Biochemist: An arginine stands out among the leucines and phenylalanines of this site on a DUF4166 domain-containing protein from Betaproteobacteria.

The target is: MGESFDRLPPAVQRFHKLAGLQELHGWVDIEAPSTPAARLLALCLGTPLRATSGPIRFELRAAAESETWTRHFPSQKMTSRLRLEARRVVEQLGAARLTFELCEAEGRLEMRLMGLRFFGVPCPRWLLPKVVAEETGQNDRLHFRVQASLPVIGTVTSYRGHLIVAEKT

The starting 84-residue minibinder is: GEELSEDEEEERRQAKRDFAAIVIRMARTVIRRLRELGGEDEEDRAVRELAFKLLKAALALLQSDPDGNEDLIRQLEELIEILQ

Predicted structure:
Amino acid sequence: MGESFDRLPPAVQRFHKLAGLQELHGWVDIEAPSTPAARLLALCLGTPLRATSGPIRFELRAAAESETWTRHFPSQKMTSRLRLEARRVVEQLGAARLTFELCEAEGRLEMRLMGLRFFGVPCPRWLLPKVVAEETGQNDRLHFRVQASLPVIGTVTSYRGHLIVAEKT
Amino acid sequence: GEELSEDEEEERRQAKRDFAAIVIRMARTVIRRLRELGGEDEEDRAVRELAFKLLKAALALLQSDPDGNEDLIRQLEELIEILQ
Repeated sequence: MGESFDRLPPAVQRFHKLAGLQELHGWVDIEAPSTPAARLLALCLGTPLRATSGPIRFELRAAAESETWTRHFPSQKMTSRLRLEARRVVEQLGAARLTFELCEAEGRLEMRLMGLRFFGVPCPRWLLPKVVAEETGQNDRLHFRVQASLPVIGTVTSYRGHLIVAEKT
Repeated sequence: GEELSEDEEEERRQAKRDFAAIVIRMARTVIRRLRELGGEDEEDRAVRELAFKLLKAALALLQSDPDGNEDLIRQLEELIEILQ
């Protein structure tokens, strides 16, 4: 990211500068997996299984090289561990290890899926799911949108909303 | 020659084992999560049926060449019985 980071909205920058133990609050809208196969995959990942909307509580444990994100959705908890490896973000989410590249586009932070291991088995590039993972900001709100889908199987996870990231000092 | 044929054969056997191992772990995860979540509605029954079908497919695949796969076959049979 480097220089591109400074072009991100202030709320997004503040979020990604947080350290230690943090708790943020906001709102989330969640869609259910679209097919039984998508629901099976969501079970393996620990992503939401039911369409719902409501408050989200976000817990962050941020250290120098790794972060643990716990999203308390209205009906279930989703935990992932993230670390930075050579300009890439590696996320462990349930049975999956996802490798992302970060880029800035028009004030938007985008995470592009570069690789995936499912139960330790690497996924060929031509079978990678289509992933939308975006963050943007307005005032003190970080807005997020996440969607992952596969051909035929459908949408495995889809949620969007915001977190309040208050100004420090 | 024969080394290329032997290498190709081993790659196919490893792919079969990888598929079966994934299906086993998926089925175990599904069983555990459905027990935690109550697991009785129509959507959950569809997921159980899909998991059962995947287990049967993995079992059939390994039974066509069972040598060296006895432990995986045993695990598949156990999970099929649980979901039956």

Structural biologist: Every structure and effect we discuss is a model's prediction, plausible but unverified by experiment.

Biochemist: With the start as our reference, what does R25V+T29F+A46M do to the binder?

Structural biologist: Predicted binding is greatly reduced. Originally, binder Arg25 lies against target Phe119 and hydrogen-bonds to its backbone, while Thr29 meets target Cys44 and Ala46 meets target Pro36. The new design cannot be placed reliably, and no single swap can be blamed.

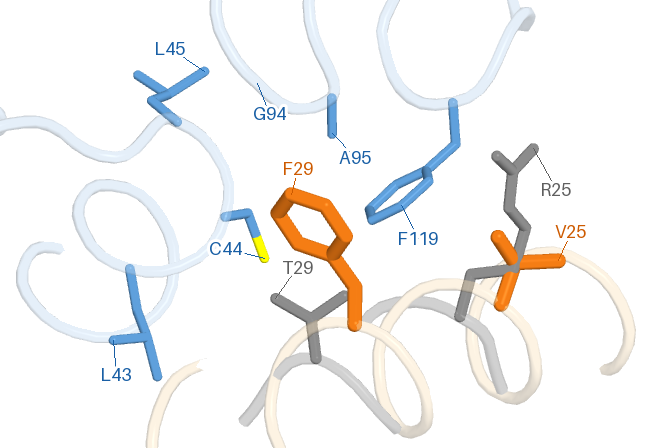
T29F and R25V near target Cys44 and Phe119, with old side chains gray, new ones orange and target residues blue. Each close-up shows one of several predicted models, with close polar atoms joined by dashes; the discussion ignores those that don't recur across predictions.

Biochemist: What about L37M?

Structural biologist: It is expected to reduce affinity. Binder Leu37 only grazes target Leu43 and Leu49, which hardly explains why methionine leaves the docking uncertain.

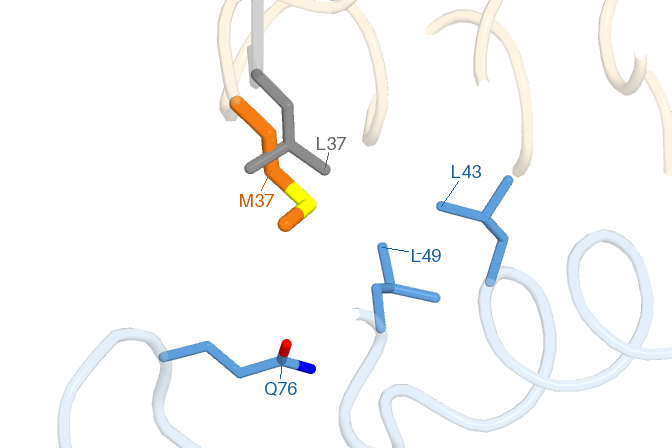
L37M near target Leu43 and Leu49.

Biochemist: And R25F alone?

Structural biologist: That is predicted to impair binding severely, with no dependable placement. Phenylalanine's ring cannot replace arginine's hydrogen bond to target Phe119, and its bulk may fit poorly.

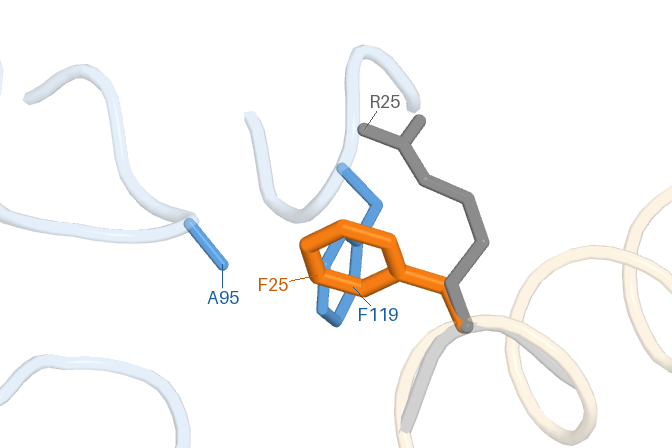
R25F laid onto the earlier design's pose, near target Ala95 and Phe119.

Biochemist: V47M, in the second helix?

Structural biologist: Predicted binding is improved, making this the reference. Binder residue 47 keeps target Arg39 and Leu40 and trades Pro36 for Leu43, perhaps through methionine's longer, flexible reach. Elsewhere, binder Asp18 gains target Val121 and Thr29 gains target Leu43, though Val30 slips from target Leu40 and Arg33 nears the target's like-charged Arg39.

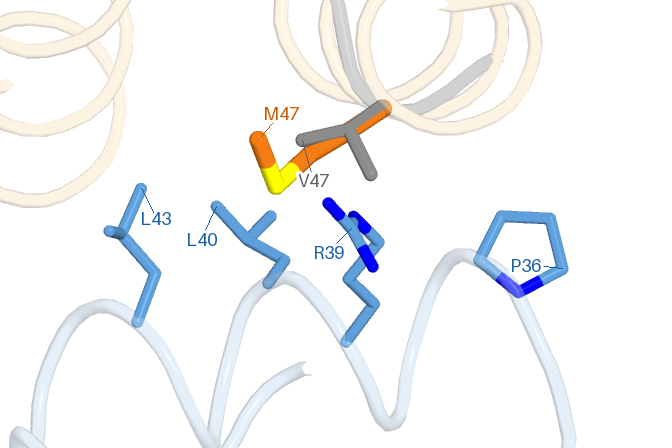
V47M among target Pro36, Arg39, Leu40 and Leu43.

Biochemist: How does D18N fare?

Structural biologist: It is expected to enhance affinity, and joins the reference. Both side chains rest on target Val121, but a neutral amide probably suits that nonpolar neighbor better than a charge.

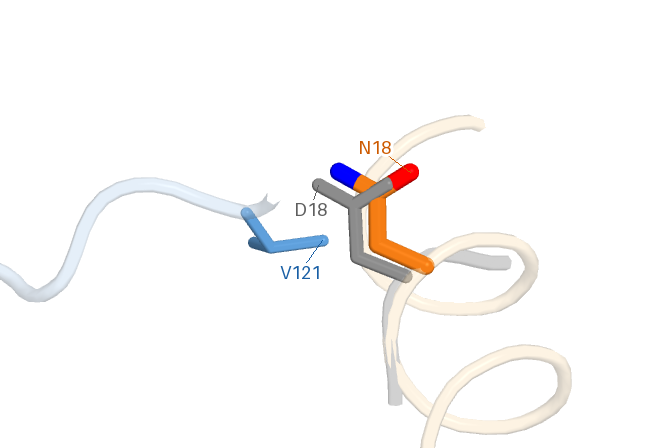
D18N beside target Val121.

Biochemist: V30I+L50D+L54M?

Structural biologist: Predicted binding is sharply reduced, and no convincing complex emerges. Binder Leu50 covers target Ala37 and Leu40, whereas Val30 and Leu54 only skim the surface. Burying aspartate there is a likely cost, though the swaps are not separated.

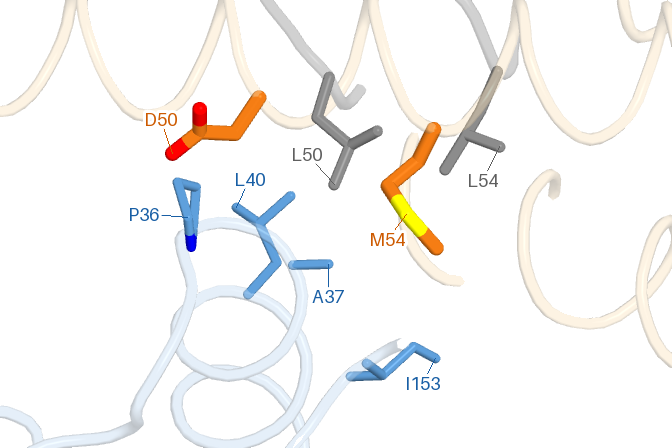
L50D and L54M near target Pro36, Ala37 and Leu40.

Biochemist: K16A+R25G+T29V?

Structural biologist: Together they are predicted to improve binding, and all enter the reference. Binder Val29, with a methyl replacing threonine's hydroxyl, keeps target Leu43 and Cys44 and adds Phe119. Gly25 largely gives up arginine's contact with that ring, and binder position 16 has no lasting contact either way. A more hydrophobic fit at 29 may help, but the credit is shared.

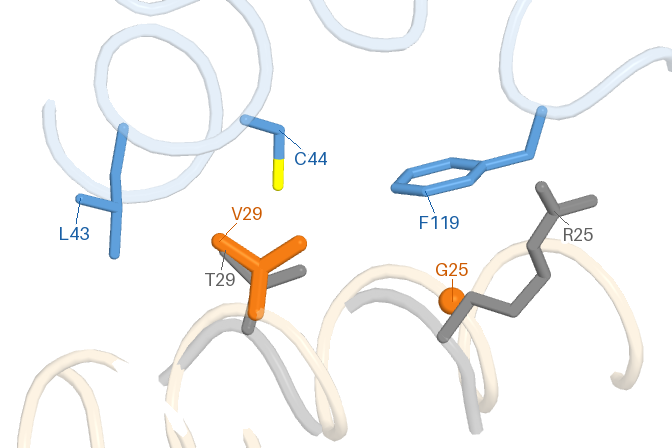
T29V and R25G beside target Leu43, Cys44 and Phe119.

Biochemist: What comes of N18K+G25K+L50A?

Structural biologist: A large reduction in expected affinity, with the docking unresolved. The lysines would bring charge near target Val121 and Phe119, and alanine would cover less of target Ala37 and Leu40. Any of these could contribute.

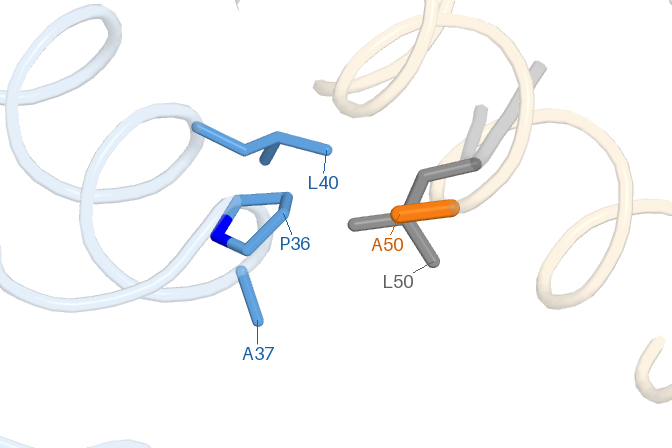
L50A near target Pro36, Ala37 and Leu40.

Biochemist: And going back with M47V?

Structural biologist: Predicted binding is essentially unchanged, so the reference keeps Met47. Valine holds target Arg39 and Leu40 but loses Leu43. Methionine's earlier advantage apparently depends on the surrounding binder sequence.

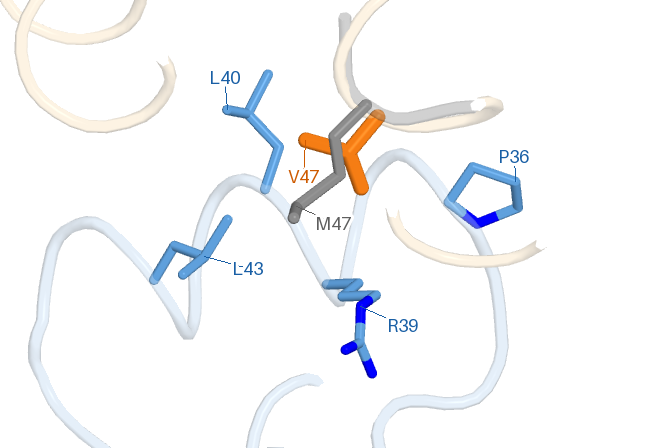
M47V among target Arg39, Leu40 and Leu43.

Biochemist: M26D+V30I+L54F?

Structural biologist: This design is predicted to impair binding badly, and its position is uncertain. Binder Met26 nestles among target Leu40, Cys44, Phe118 and Phe119, where aspartate would probably shed water without finding a charged partner. Enlarging the binder's marginal residues 30 and 54 may also matter.

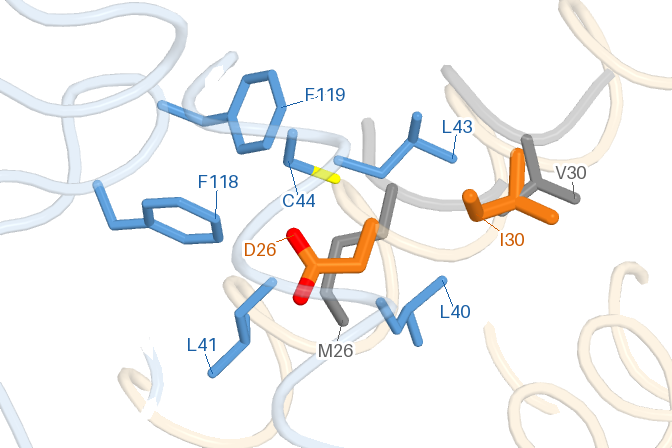
M26D and V30I near target Leu40, Cys44, Phe118 and Phe119.

Biochemist: M26F by itself?

Structural biologist: Expected affinity is greatly reduced, again without a trustworthy complex. Hydrophobicity alone seems insufficient: methionine can bend between those four target residues, where a rigid ring may not fit.

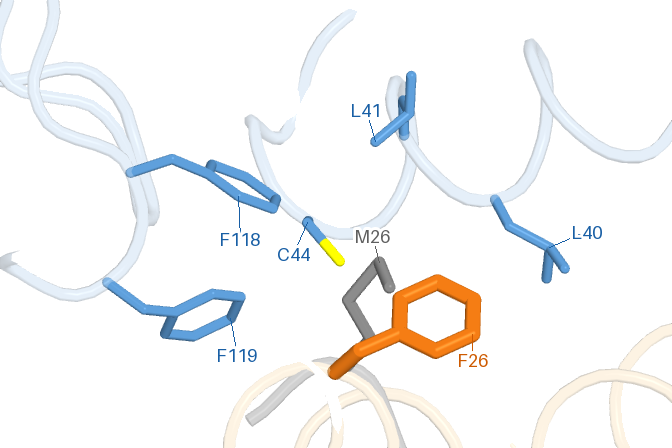
M26F near target Leu40, Cys44, Phe118 and Phe119.

Biochemist: What does R33G do?

Structural biologist: It reduces predicted binding. Glycine removes the binder's positive charge near target Arg39, but also its contact with target Leu43. That packing may outweigh the repulsion, or glycine may loosen the helix.

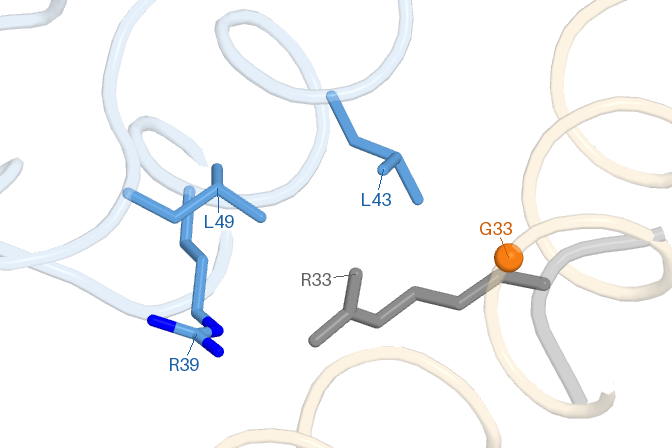
R33G near target Arg39 and Leu43.

Biochemist: I22M+D44Y+A46W?

Structural biologist: The combination is expected to reduce affinity. Binder Met22 retains target Phe118 and Val121, and Trp46 retains target Pro36. Tyr44, however, forfeits aspartate's salt bridge to target Arg39 and merely brushes target Leu49, one plausible cause.

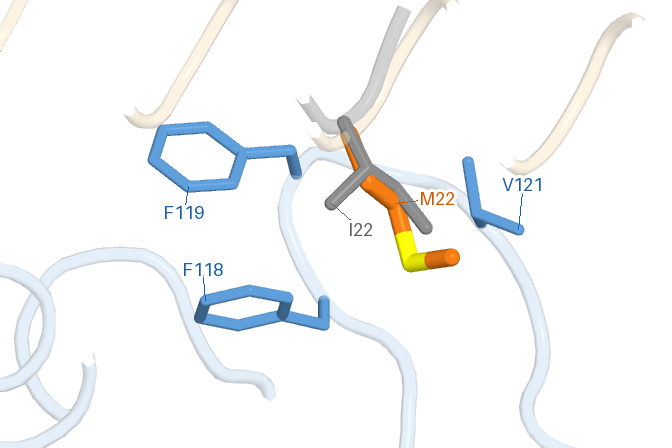
I22M beside target Phe118 and Val121.

Biochemist: V29I+V30G+E43P?

Structural biologist: Predicted binding is strongly reduced. Binder Ile29 keeps valine's partners and Gly30 remains marginal, but Pro43 loses glutamate's salt bridge to target Arg39, and binder Leu50 leaves target Leu40. Glycine and proline could also destabilize their helices.

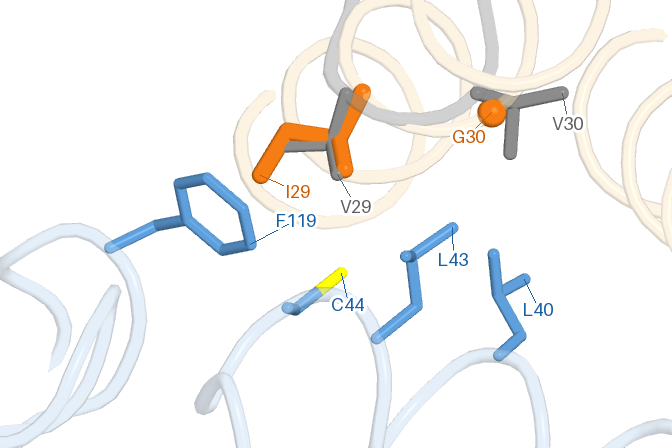
V29I and V30G near target Leu40, Leu43, Cys44 and Phe119.

Biochemist: How about I22W+G25Y+E43W?

Structural biologist: It is predicted to impair binding heavily, leaving no reliable arrangement. Large rings at binder positions 22 and 25 may crowd target Phe118, Phe119 and Val121, and Trp43 cannot form a salt bridge with target Arg39.

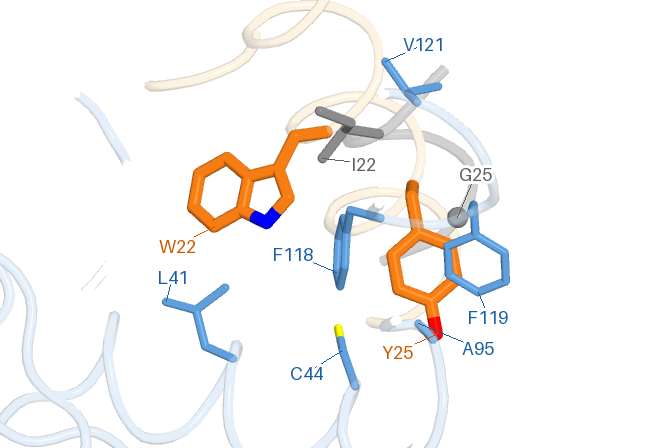
I22W and G25Y near target Phe118, Phe119 and Val121.

Biochemist: And L37M+L50V+K56Q?

Structural biologist: Predicted binding is improved, and this becomes the reference. Binder Val50 keeps target Ala37 and Leu40 and adds Pro36, while binder Val30 regains target Leu40. Perhaps the shorter side chain lets the helices settle closer. Binder positions 37 and 56 make no persistent contact before or after, but may act indirectly. L37M, unfavorable alone earlier, is carried along without evidence that it helps.

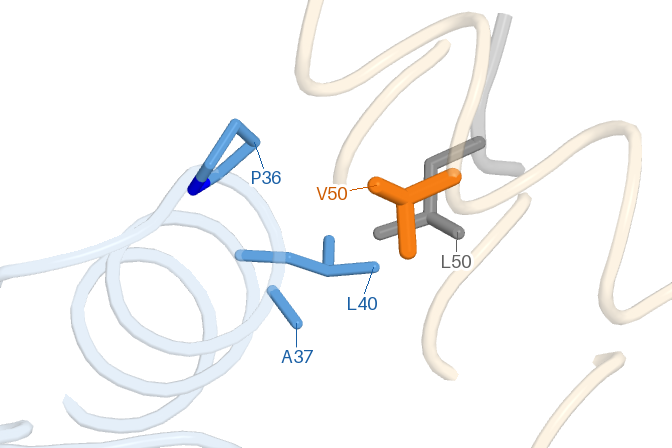
L50V beside target Pro36, Ala37 and Leu40.

Biochemist: Which design is best overall?

Structural biologist: That last one, with predicted binding greatly improved over the start. It carries K16A+D18N+R25G+T29V+L37M+V47M+L50V+K56Q.

Its sequence is: GEELSEDEEEERRQAARNFAAIVIGMARVVIRRLREMGGEDEEDRAMREVAFKLLQAALALLQSDPDGNEDLIRQLEELIEILQ

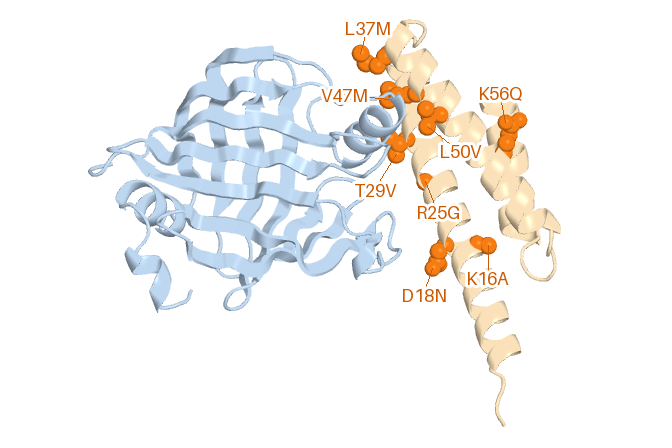
The final complex, with the target pale blue, the binder pale orange and side chains that differ from the start as orange spheres.

Biochemist: So what does this target want from a binder?

Structural biologist: The predictions favor a moderately sized hydrophobic face across two helices. On the binder's first helix, flexible Met26 sits among target Leu40, Cys44, Phe118 and Phe119, flanked by aliphatic Ile22, Val29 and Val30. Neutral Asn18 suits target Val121, and long Arg33 reaches target Leu43.

On the second helix, Ala46, compact Val50 and methionine or valine at 47 cover the target's helix around Pro36 and Leu40, while acidic Glu43 pairs with target Arg39.

The predictions disfavor phenylalanine at binder positions 25 and 26, and glycine at 33. Less directly, from combined swaps, they argue against charge at 26 or 50, helix breakers at 30 and 43, and removing the acids near target Arg39.